Reshaping a nanobody against an ArsR-type helix-turn-helix protein

The target was an HTH arsR-type domain-containing protein, possibly just one domain of it: MNLRRDVFQAIADPTRRSILLLLTTQSMTAGAIASNFDTARPTVSKHLQILTECELLRQEQQGREIYYHFNPNKIKEIAEFIEPFRKMWDTKFNKLEEVMKNYKKE

The starting binder was this nanobody: QVQLQESGGGLVQAGGSLRLSCAASGRKKVFVESGWYRQAPGKERELVATIMGADSYEYADSVRGRFTIARDNAKNTVYLQMNSLNPEDTAVYYCNAVKPRASTGDFYDYWGQGTQVTVSS

Structure prediction before any mutation:
């Protein structure tokens, strides 16, 4: 068993989830990622290492800069796990859809 | 702190077009979701269009096919192209942007001050 490659353990941390979300929009350097958070910078590099080791991120070196890229193929493991639960929710949600018309805008 | 500023609103005749822009200022300018909402007098604010991540789009049924949302990450600007406008599109249009809060898993939700769009018949 390799805990560093378990994507579910990697996303249990709220900071790592936030980093993943930012990277769905564009690739970024560690400095750019750190500048987008209110938390201390030193921990961002450790979070990026964890996410890279489980392959949720990939690194690209451009000169002296390292850009982090979101890896959609690896996130698929999470999506496949959630899918049965999503189907159960969709059955209930379709019955309530008209009552909840603006609820999803948050 | 982040500020959102809308521009591009104004008066236009029915059938016309406008392009709204929403520029973000401040050091924390990368957003995971951006969007446009509108509010006509006496009505609730309603979704017009959103973009999540790089290319996940959602449109209100009333604007689908007429409005297009786009994001320019290099300029930190979100656009709403509004074509085939009709008087029912008259409203104050608000830019919205959402950013995750790293330490808690919550989200910051930012709003612009709004820009008036008036479509005359």
């Amino acid at each position: 068993m390799n805990l560093r490659r378990d994507v579910f353990q990697a996303i249990a941390d709220p900071t790592r989830r936030s980093i993943l979300l930012l990277l769905t929009t564009q690739s970024m350097t560690a400095g750019a990622i750190a500048s987008n958070f209110d938390t201390a910078r030193p921990t961002v590099s450790k979070h990026l290492q964890i996410l890279t080791e489980c392959e949720l991120l990939r690194q690209e070196q451009q000169g002296r800069e390292i850009y982090y890229h979101f890896n959609p193929n690896k996130i698929k493991e999470i999506a496949e796990f959630i899918e049965p639960f999503r189907k159960m929710w969709d059955t209930k949600f379709n019955k309530l859809e008209e009552v909840m018309k603006n609820y999803k805008k948050e | 702190q982040v500020q959102l500023q809308e521009s591009g609103g104004g008066l236009v005749q029915a059938g016309g077009s406008l392009r709204l822009s929403c520029a973000a200022s401040g050091r924390k300018k990368v957003f995971v979701e951006s969007g446009w909402y509108r509010q006509a007098p006496g009505k609730e604010r309603e979704l017009v269009a959103t973009i999540m991540g790089a290319d996940s789009y959602e449109y209100a049924d009333s604007v689908r096919g007429r409005f297009t949302i786009a994001r320019d990450n290099a300029k930190n600007t979100v656009y709403l192209q509004m074509n085939s406008l009709n008087p029912e599109d008259t409203a104050v249009y608000y830019c919205n942007a959402v950013k995750p809060r790293a330490s808690t898993g919550d989200f910051y939700d930012y709003w612009g001050q709004g820009t008036q769009v008036t479509v005359s018949s």

Numbering runs sequentially along each chain, with no antibody scheme. The site took in a helical stretch of the target, including T15, S18, L21, L22, T24 and T25, and a polar patch around N36 and D38, beside F37. The nanobody's CDR1 reached from L21 and L22 to that patch, CDR2 met T24, and CDR3 lay across T15, S18, L21 and N36 to D38. All structures and outcomes here were computed, and no affinity measurement backs them. Each step made replacements in the working design, the leading sequence at that point, and was compared with it.

The first step, K99R+D106G, outperformed the starting nanobody in silico and became the working design. K99 had hydrogen-bonded to the backbone of the target's N36, whereas R99 only grazed that residue, and position 106 stayed off the target. The new contacts arose elsewhere: the binder's K29 engaged N36, and the backbone of R101 bonded to the target's S18. The loops may have settled differently.

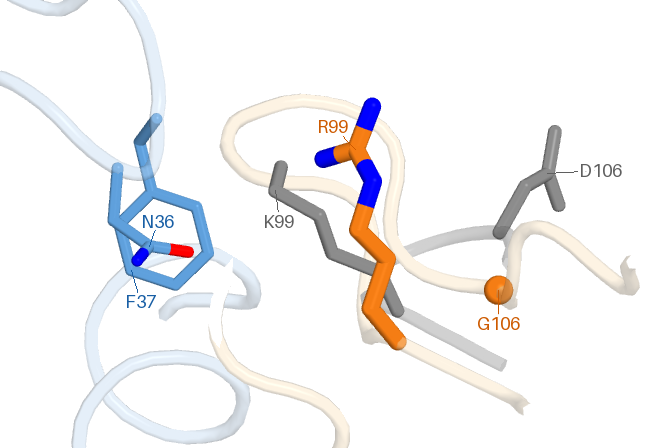
K99R+D106G is shown near the target's N36 and F37, with old side chains gray, new ones orange and target residues blue. The close-ups each come from a single predicted structure, whose polar contacts are dashed; a bond that most other predictions lack is treated as absent in the text.

Next came R27A+M52N+G53H+R101T, which underperformed badly, with no reliable binding pose predicted. Alanine could not keep R27's salt bridge to the target's D38, and histidine added bulk where G53 had skimmed the target's T24 and T25. Either might have contributed.

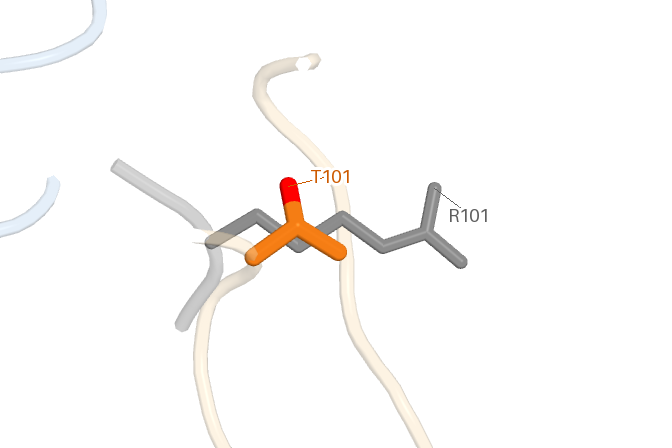
R101T is laid onto the earlier design's pose, with no target residue close enough to draw.

With R99K+R101E, the design underperformed in silico. Position 99 still brushed the target's N36, and position 101 kept its backbone bond to S18, so the contacts did not explain the loss. The charge reversal at 101 was one possible cause.

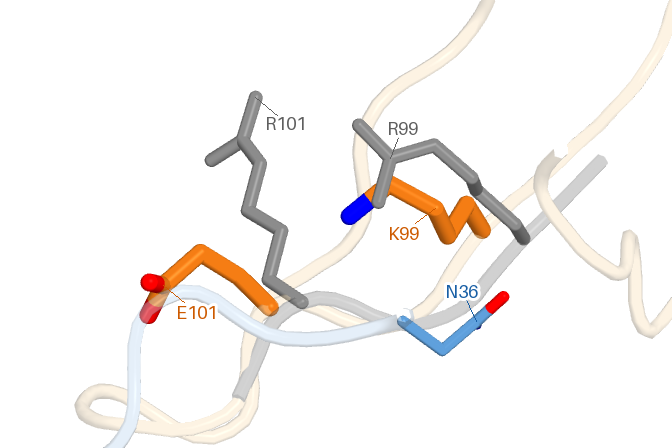
R101E+R99K is shown with the target's N36.

R27N+V30Y also underperformed the working design. Neutral asparagine gave up the salt bridge to the target's D38, although the binder's K28 picked one up. V30 had nestled among the target's L22, T25, Q26, M28 and N36. Tyrosine reached the target's A32 but lost T25 and the backbone bond to N36, while the binder's K29 also let go of N36. The large ring may have displaced CDR1.

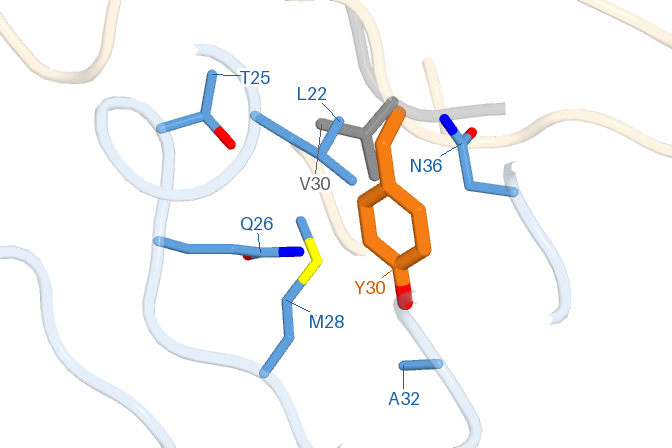
V30Y is shown among the target's L22, T25, Q26, M28, A32 and N36.

The step R27K+K29H+P100I+F107I underperformed by a wide margin, and the complex could not be modelled with confidence. K29 had bonded to the target's S35 and N36 and paired with D38. P100 had rested against the target's S18, L21 and F37, and F107 against L21. Both the polar and the greasy parts of the interface had been disturbed at once.

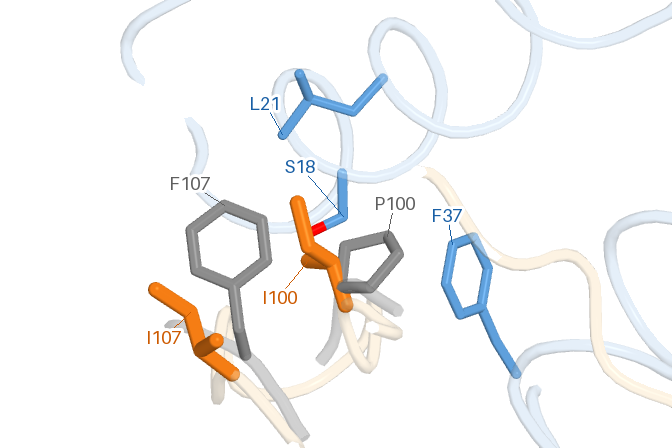
P100I+F107I is laid onto the earlier design's pose beside the target's S18, L21 and F37.

K29Y+V30T+A54L+D55G performed about level with the working design in silico and was not adopted. Y29 leaned on the target's N36 without lysine's polar bonds, and T30 kept only L22 and the backbone bond to N36. Meanwhile L54 added contact with the target's T24 and F70, and the binder's R27 bonded to the backbone of S35. Gains and losses may have cancelled.

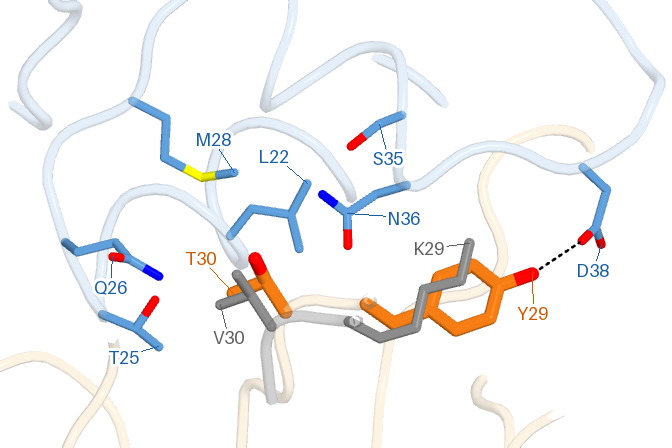
V30T+K29Y is shown with the target's L22, T25, Q26, M28, S35, N36 and D38.

The pair F31H+M52I underperformed. Either ring at 31 only grazed the target's T25, and position 52 made no lasting contact. The interface offered no explanation, though these residues may have helped support the binder's own loops.

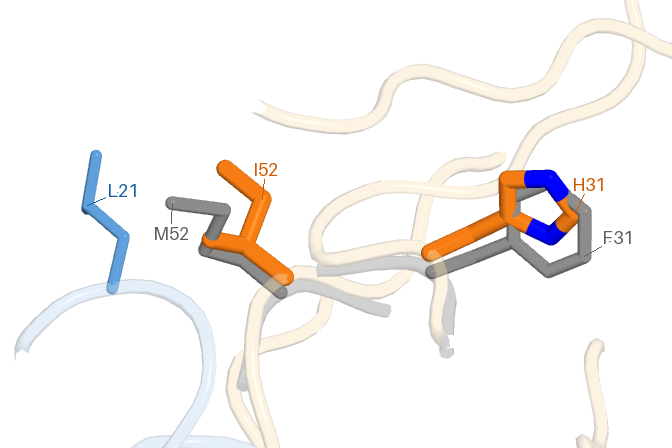
F31H+M52I is shown with the target's L21.

For F31W+P100L, the computed result was severe underperformance, without a trustworthy pose. Leucine is hydrophobic, but it is larger than proline and does not restrain the backbone. It may have fitted poorly against the target's S18, L21 and F37, although the bulky tryptophan could also have been responsible.

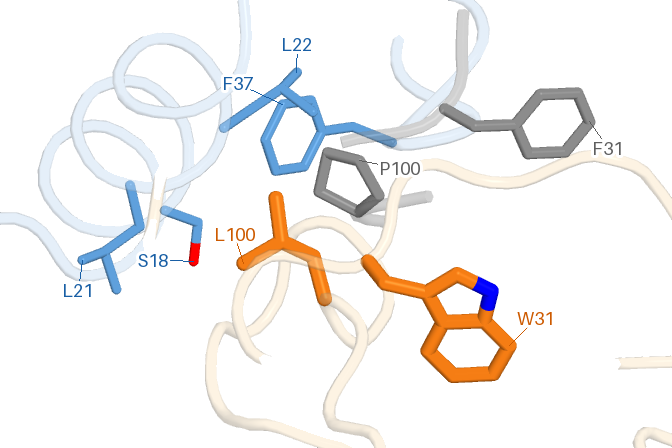
P100L+F31W is shown with the target's S18, L21, L22 and F37.

R27K+K29Y+V30M+E33I outperformed the working design in silico and took its place. K27 preserved the salt bridge to the target's D38 and bonded to the backbone of S35. Y29 lay against N36 and D38, this time hydrogen-bonding to D38. Flexible M30 fitted among the target's L22, T25, Q26 and M28 and kept the backbone bond to N36, while I33 stayed clear of the target. Elsewhere, the binder's N73 bonded to Q26, and S103 took over from A102 in bonding to T15. The gain belonged to the set as a whole.

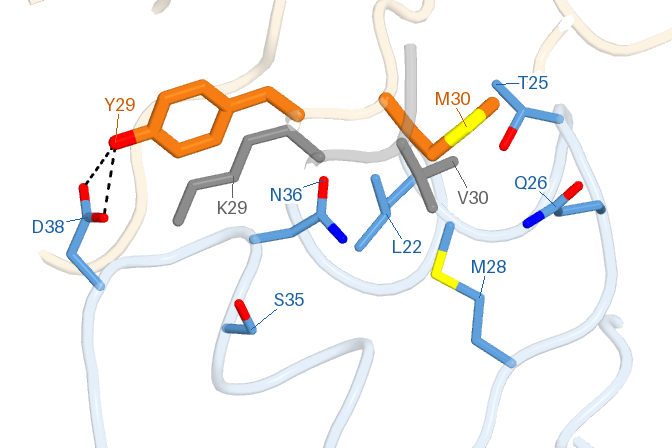
V30M+K29Y is shown against the target's L22, T25, Q26, M28, S35, N36 and D38.

Against this new working design, G105M+F107M underperformed. M105 merely skimmed the target's P14 and R17, and M107 largely lost phenylalanine's contact with L21. A broad ring probably covered that leucine better than a slender chain.

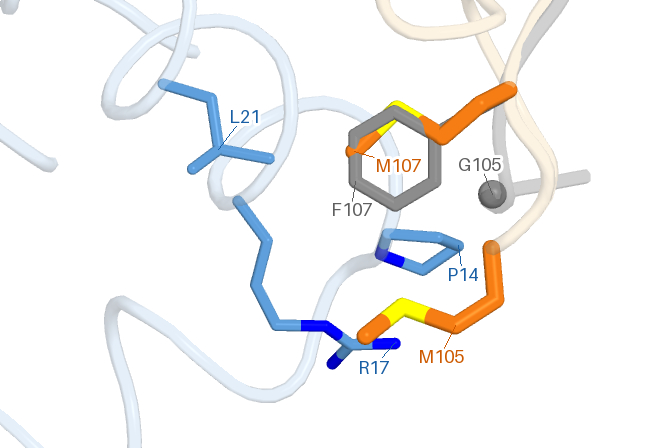
G105M+F107M is shown near the target's P14, R17 and L21.

G53E+P100H underperformed heavily, leaving no dependable pose. It put a charged side chain close to the target's T24 and T25, and a polar ring where proline had met L21 and F37. Crowding at either spot was plausible.

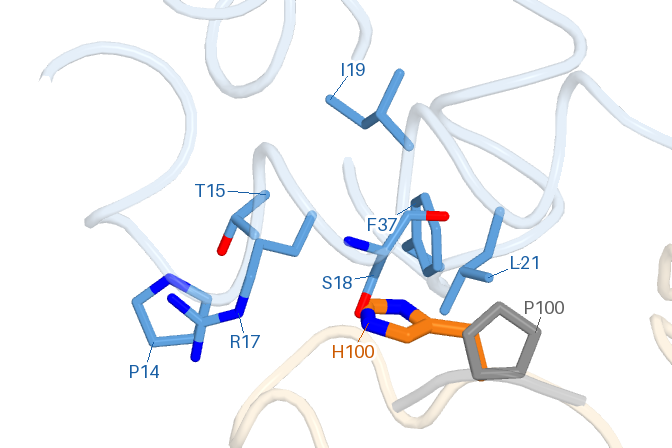
P100H is laid onto the earlier design's pose amid the target's P14, T15, R17, S18, I19, L21 and F37.

The step P100A+A102V likewise underperformed greatly in silico. A100 still touched the target's S18 and L21 but no longer reached F37. V102 contacted F37 and T15, yet the binder's S103 lost its bond to T15, and N73 its bond to Q26. With a smaller residue faring poorly too, proline's particular shape and rigidity seemed important.

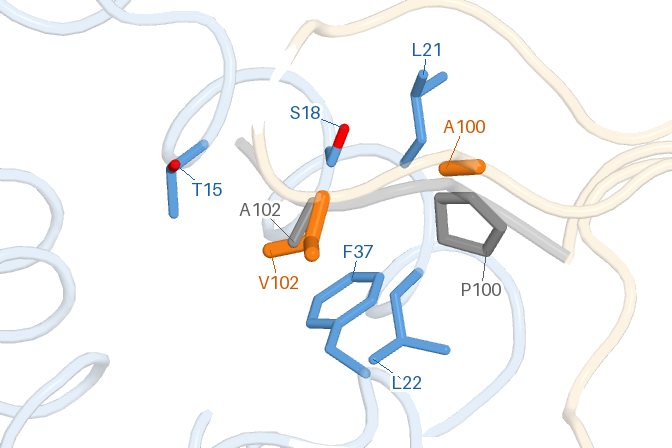
P100A+A102V is shown with the target's T15, S18, L21, L22 and F37.

S34L+S103Y outperformed in silico and was carried forward as the working design. Position 34 had no stable contact before or after. Y103 retained serine's backbone bond to the target's T15 and added a hydrogen bond to T39. Tyrosine's longer reach and terminal hydroxyl offered a likely reason, though L34 may have helped from within the binder.

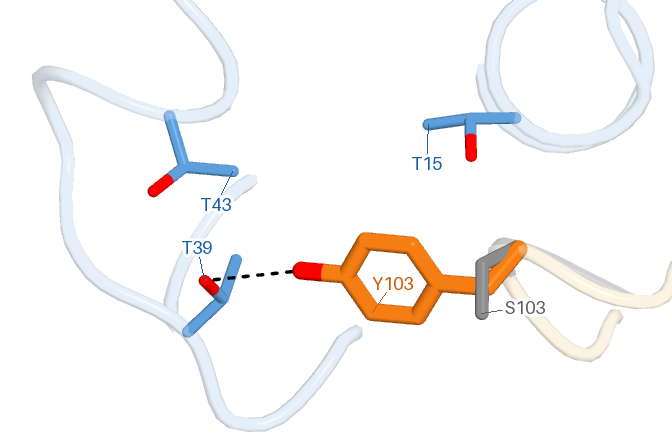
S103Y is shown with the target's T15, T39 and T43.

Y29R+V32N then underperformed sharply. R29 bonded to the backbone of the target's S35 and N36 and formed a salt bridge with D38, but gave up tyrosine's close packing. Polar N32 only brushed the target's L21, which valine had pressed against. The new polar bonds apparently could not make up for the lost packing.

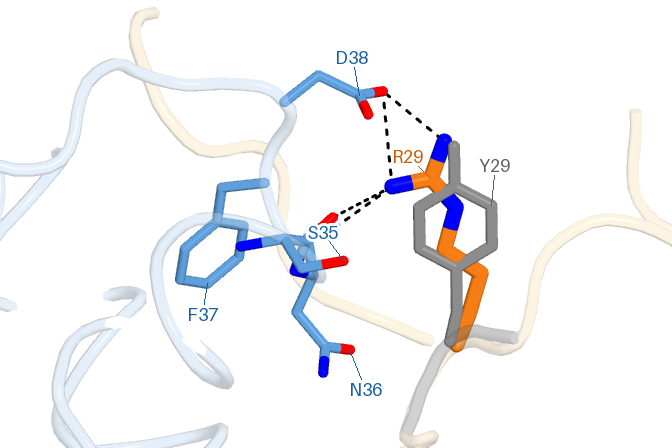
Y29R is shown beside the target's S35, N36, F37 and D38.

Y29H+T104S underperformed as well. Histidine bonded to the backbone of the target's N36 but lost tyrosine's hold on D38, perhaps because it was shorter. Position 104 stayed marginal, near the target's P14. The binder's K27 and Y103 also lost their bonds to S35 and T15, respectively.

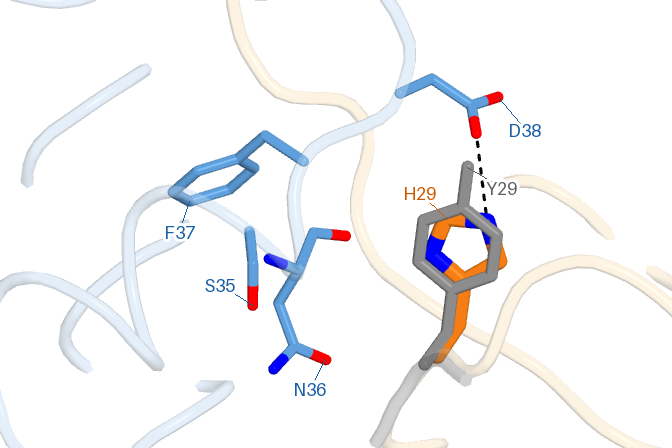
Y29H is shown beside the target's S35, N36, F37 and D38.

With M30V+F31L+R101I+Y103R came a large underperformance in silico. V30 remained well seated, and positions 31 and 101 kept their contacts. R103, however, only skimmed the target's P14 and T15, losing both the T15 and T39 bonds. That was the most visible loss, though the binder's N73 also released Q26, and Y29 loosened against D38.

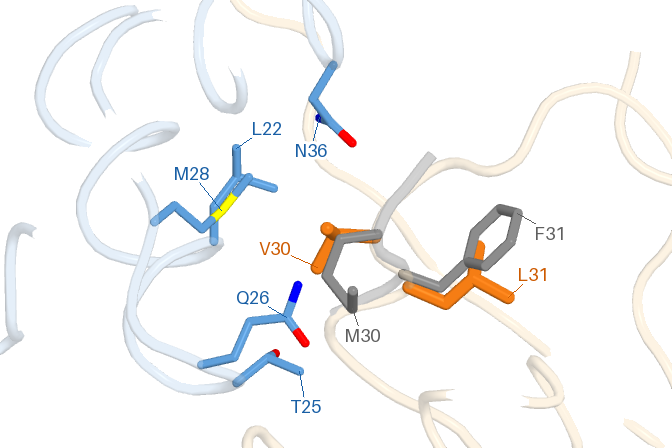
M30V+F31L is shown with the target's L22, T25, Q26, M28 and N36.

The combination V32L+R99K+A102S+Y103W underperformed markedly. L32 and K99 kept their predecessors' contacts, and S102 bonded to the target's T15. W103 rested on the target's T43 and bonded to neither T15 nor T39. An aromatic ring without the hydroxyl seemed insufficient, although the other replacements could have shared the blame.

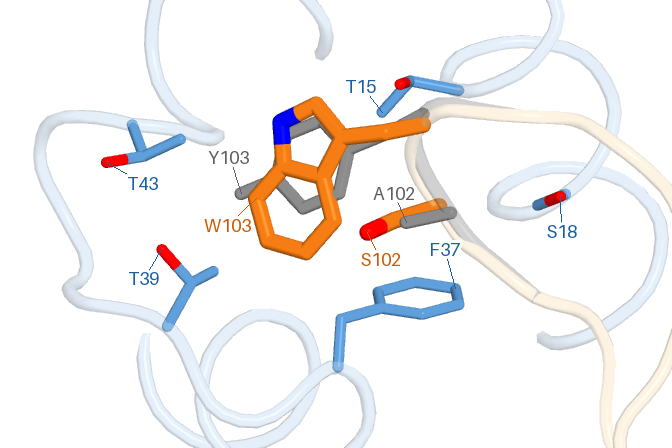
Y103W+A102S is shown with the target's T15, S18, F37, T39 and T43.

Y29G+F107V underperformed the working design by a long way. Glycine lost the target's D38 and scarcely reached N36, and valine no longer met L21. Removing both rings stripped away contact in CDR1 and CDR3 together.

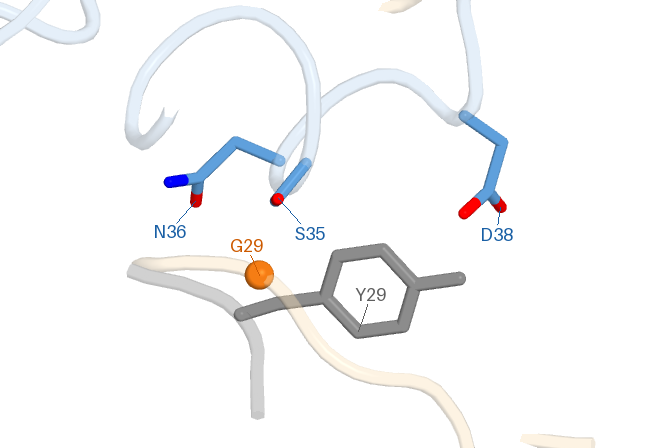
Y29G is shown near the target's S35, N36 and D38.

The best design overall was therefore the one reached with S34L+S103Y, carrying R27K+K29Y+V30M+E33I+S34L+K99R+S103Y+D106G. It far outperformed the start in silico, with a moderately confident predicted interface.

Its sequence was: QVQLQESGGGLVQAGGSLRLSCAASGKKYMFVILGWYRQAPGKERELVATIMGADSYEYADSVRGRFTIARDNAKNTVYLQMNSLNPEDTAVYYCNAVRPRAYTGGFYDYWGQGTQVTVSS

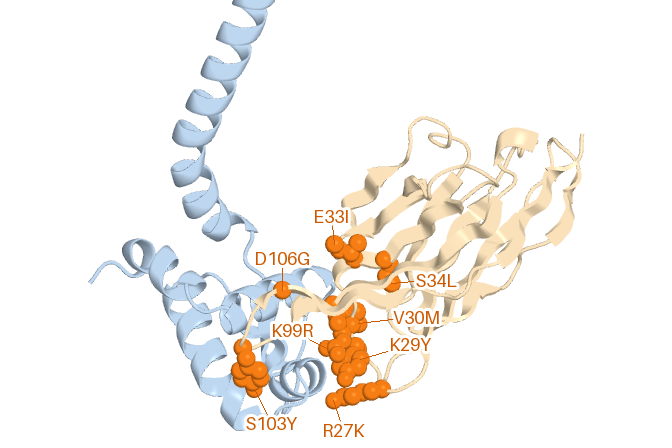
The whole final complex is shown with the target pale blue, the binder pale orange and side chains that differ from the start as orange spheres.

Because replacements always came in groups, the lessons for single positions remained inferences. At the target's polar patch, the predictions favored a positive residue at binder position 27 to pair with D38, tyrosine at 29 to cover N36 and bond to D38, and arginine at 99 beside the backbone of N36. Along the helix, they favored methionine or valine at 30 against L22, valine at 32 and phenylalanine at 107 against L21, and above all proline at 100 against S18, L21 and F37. Tyrosine at 103 linked T15 and T39, while the backbones of binder residues 30, 54 and 101 bonded to the target's N36, T24 and S18.

The predictions disfavored replacing P100, adding bulk at G53, changing F31, removing the charge at 27, putting a large ring at 30, or exchanging the tyrosines at 29 and 103. Above all, they argued against giving up hydrophobic cover on the target's L21 and F37, even where new polar bonds appeared in return.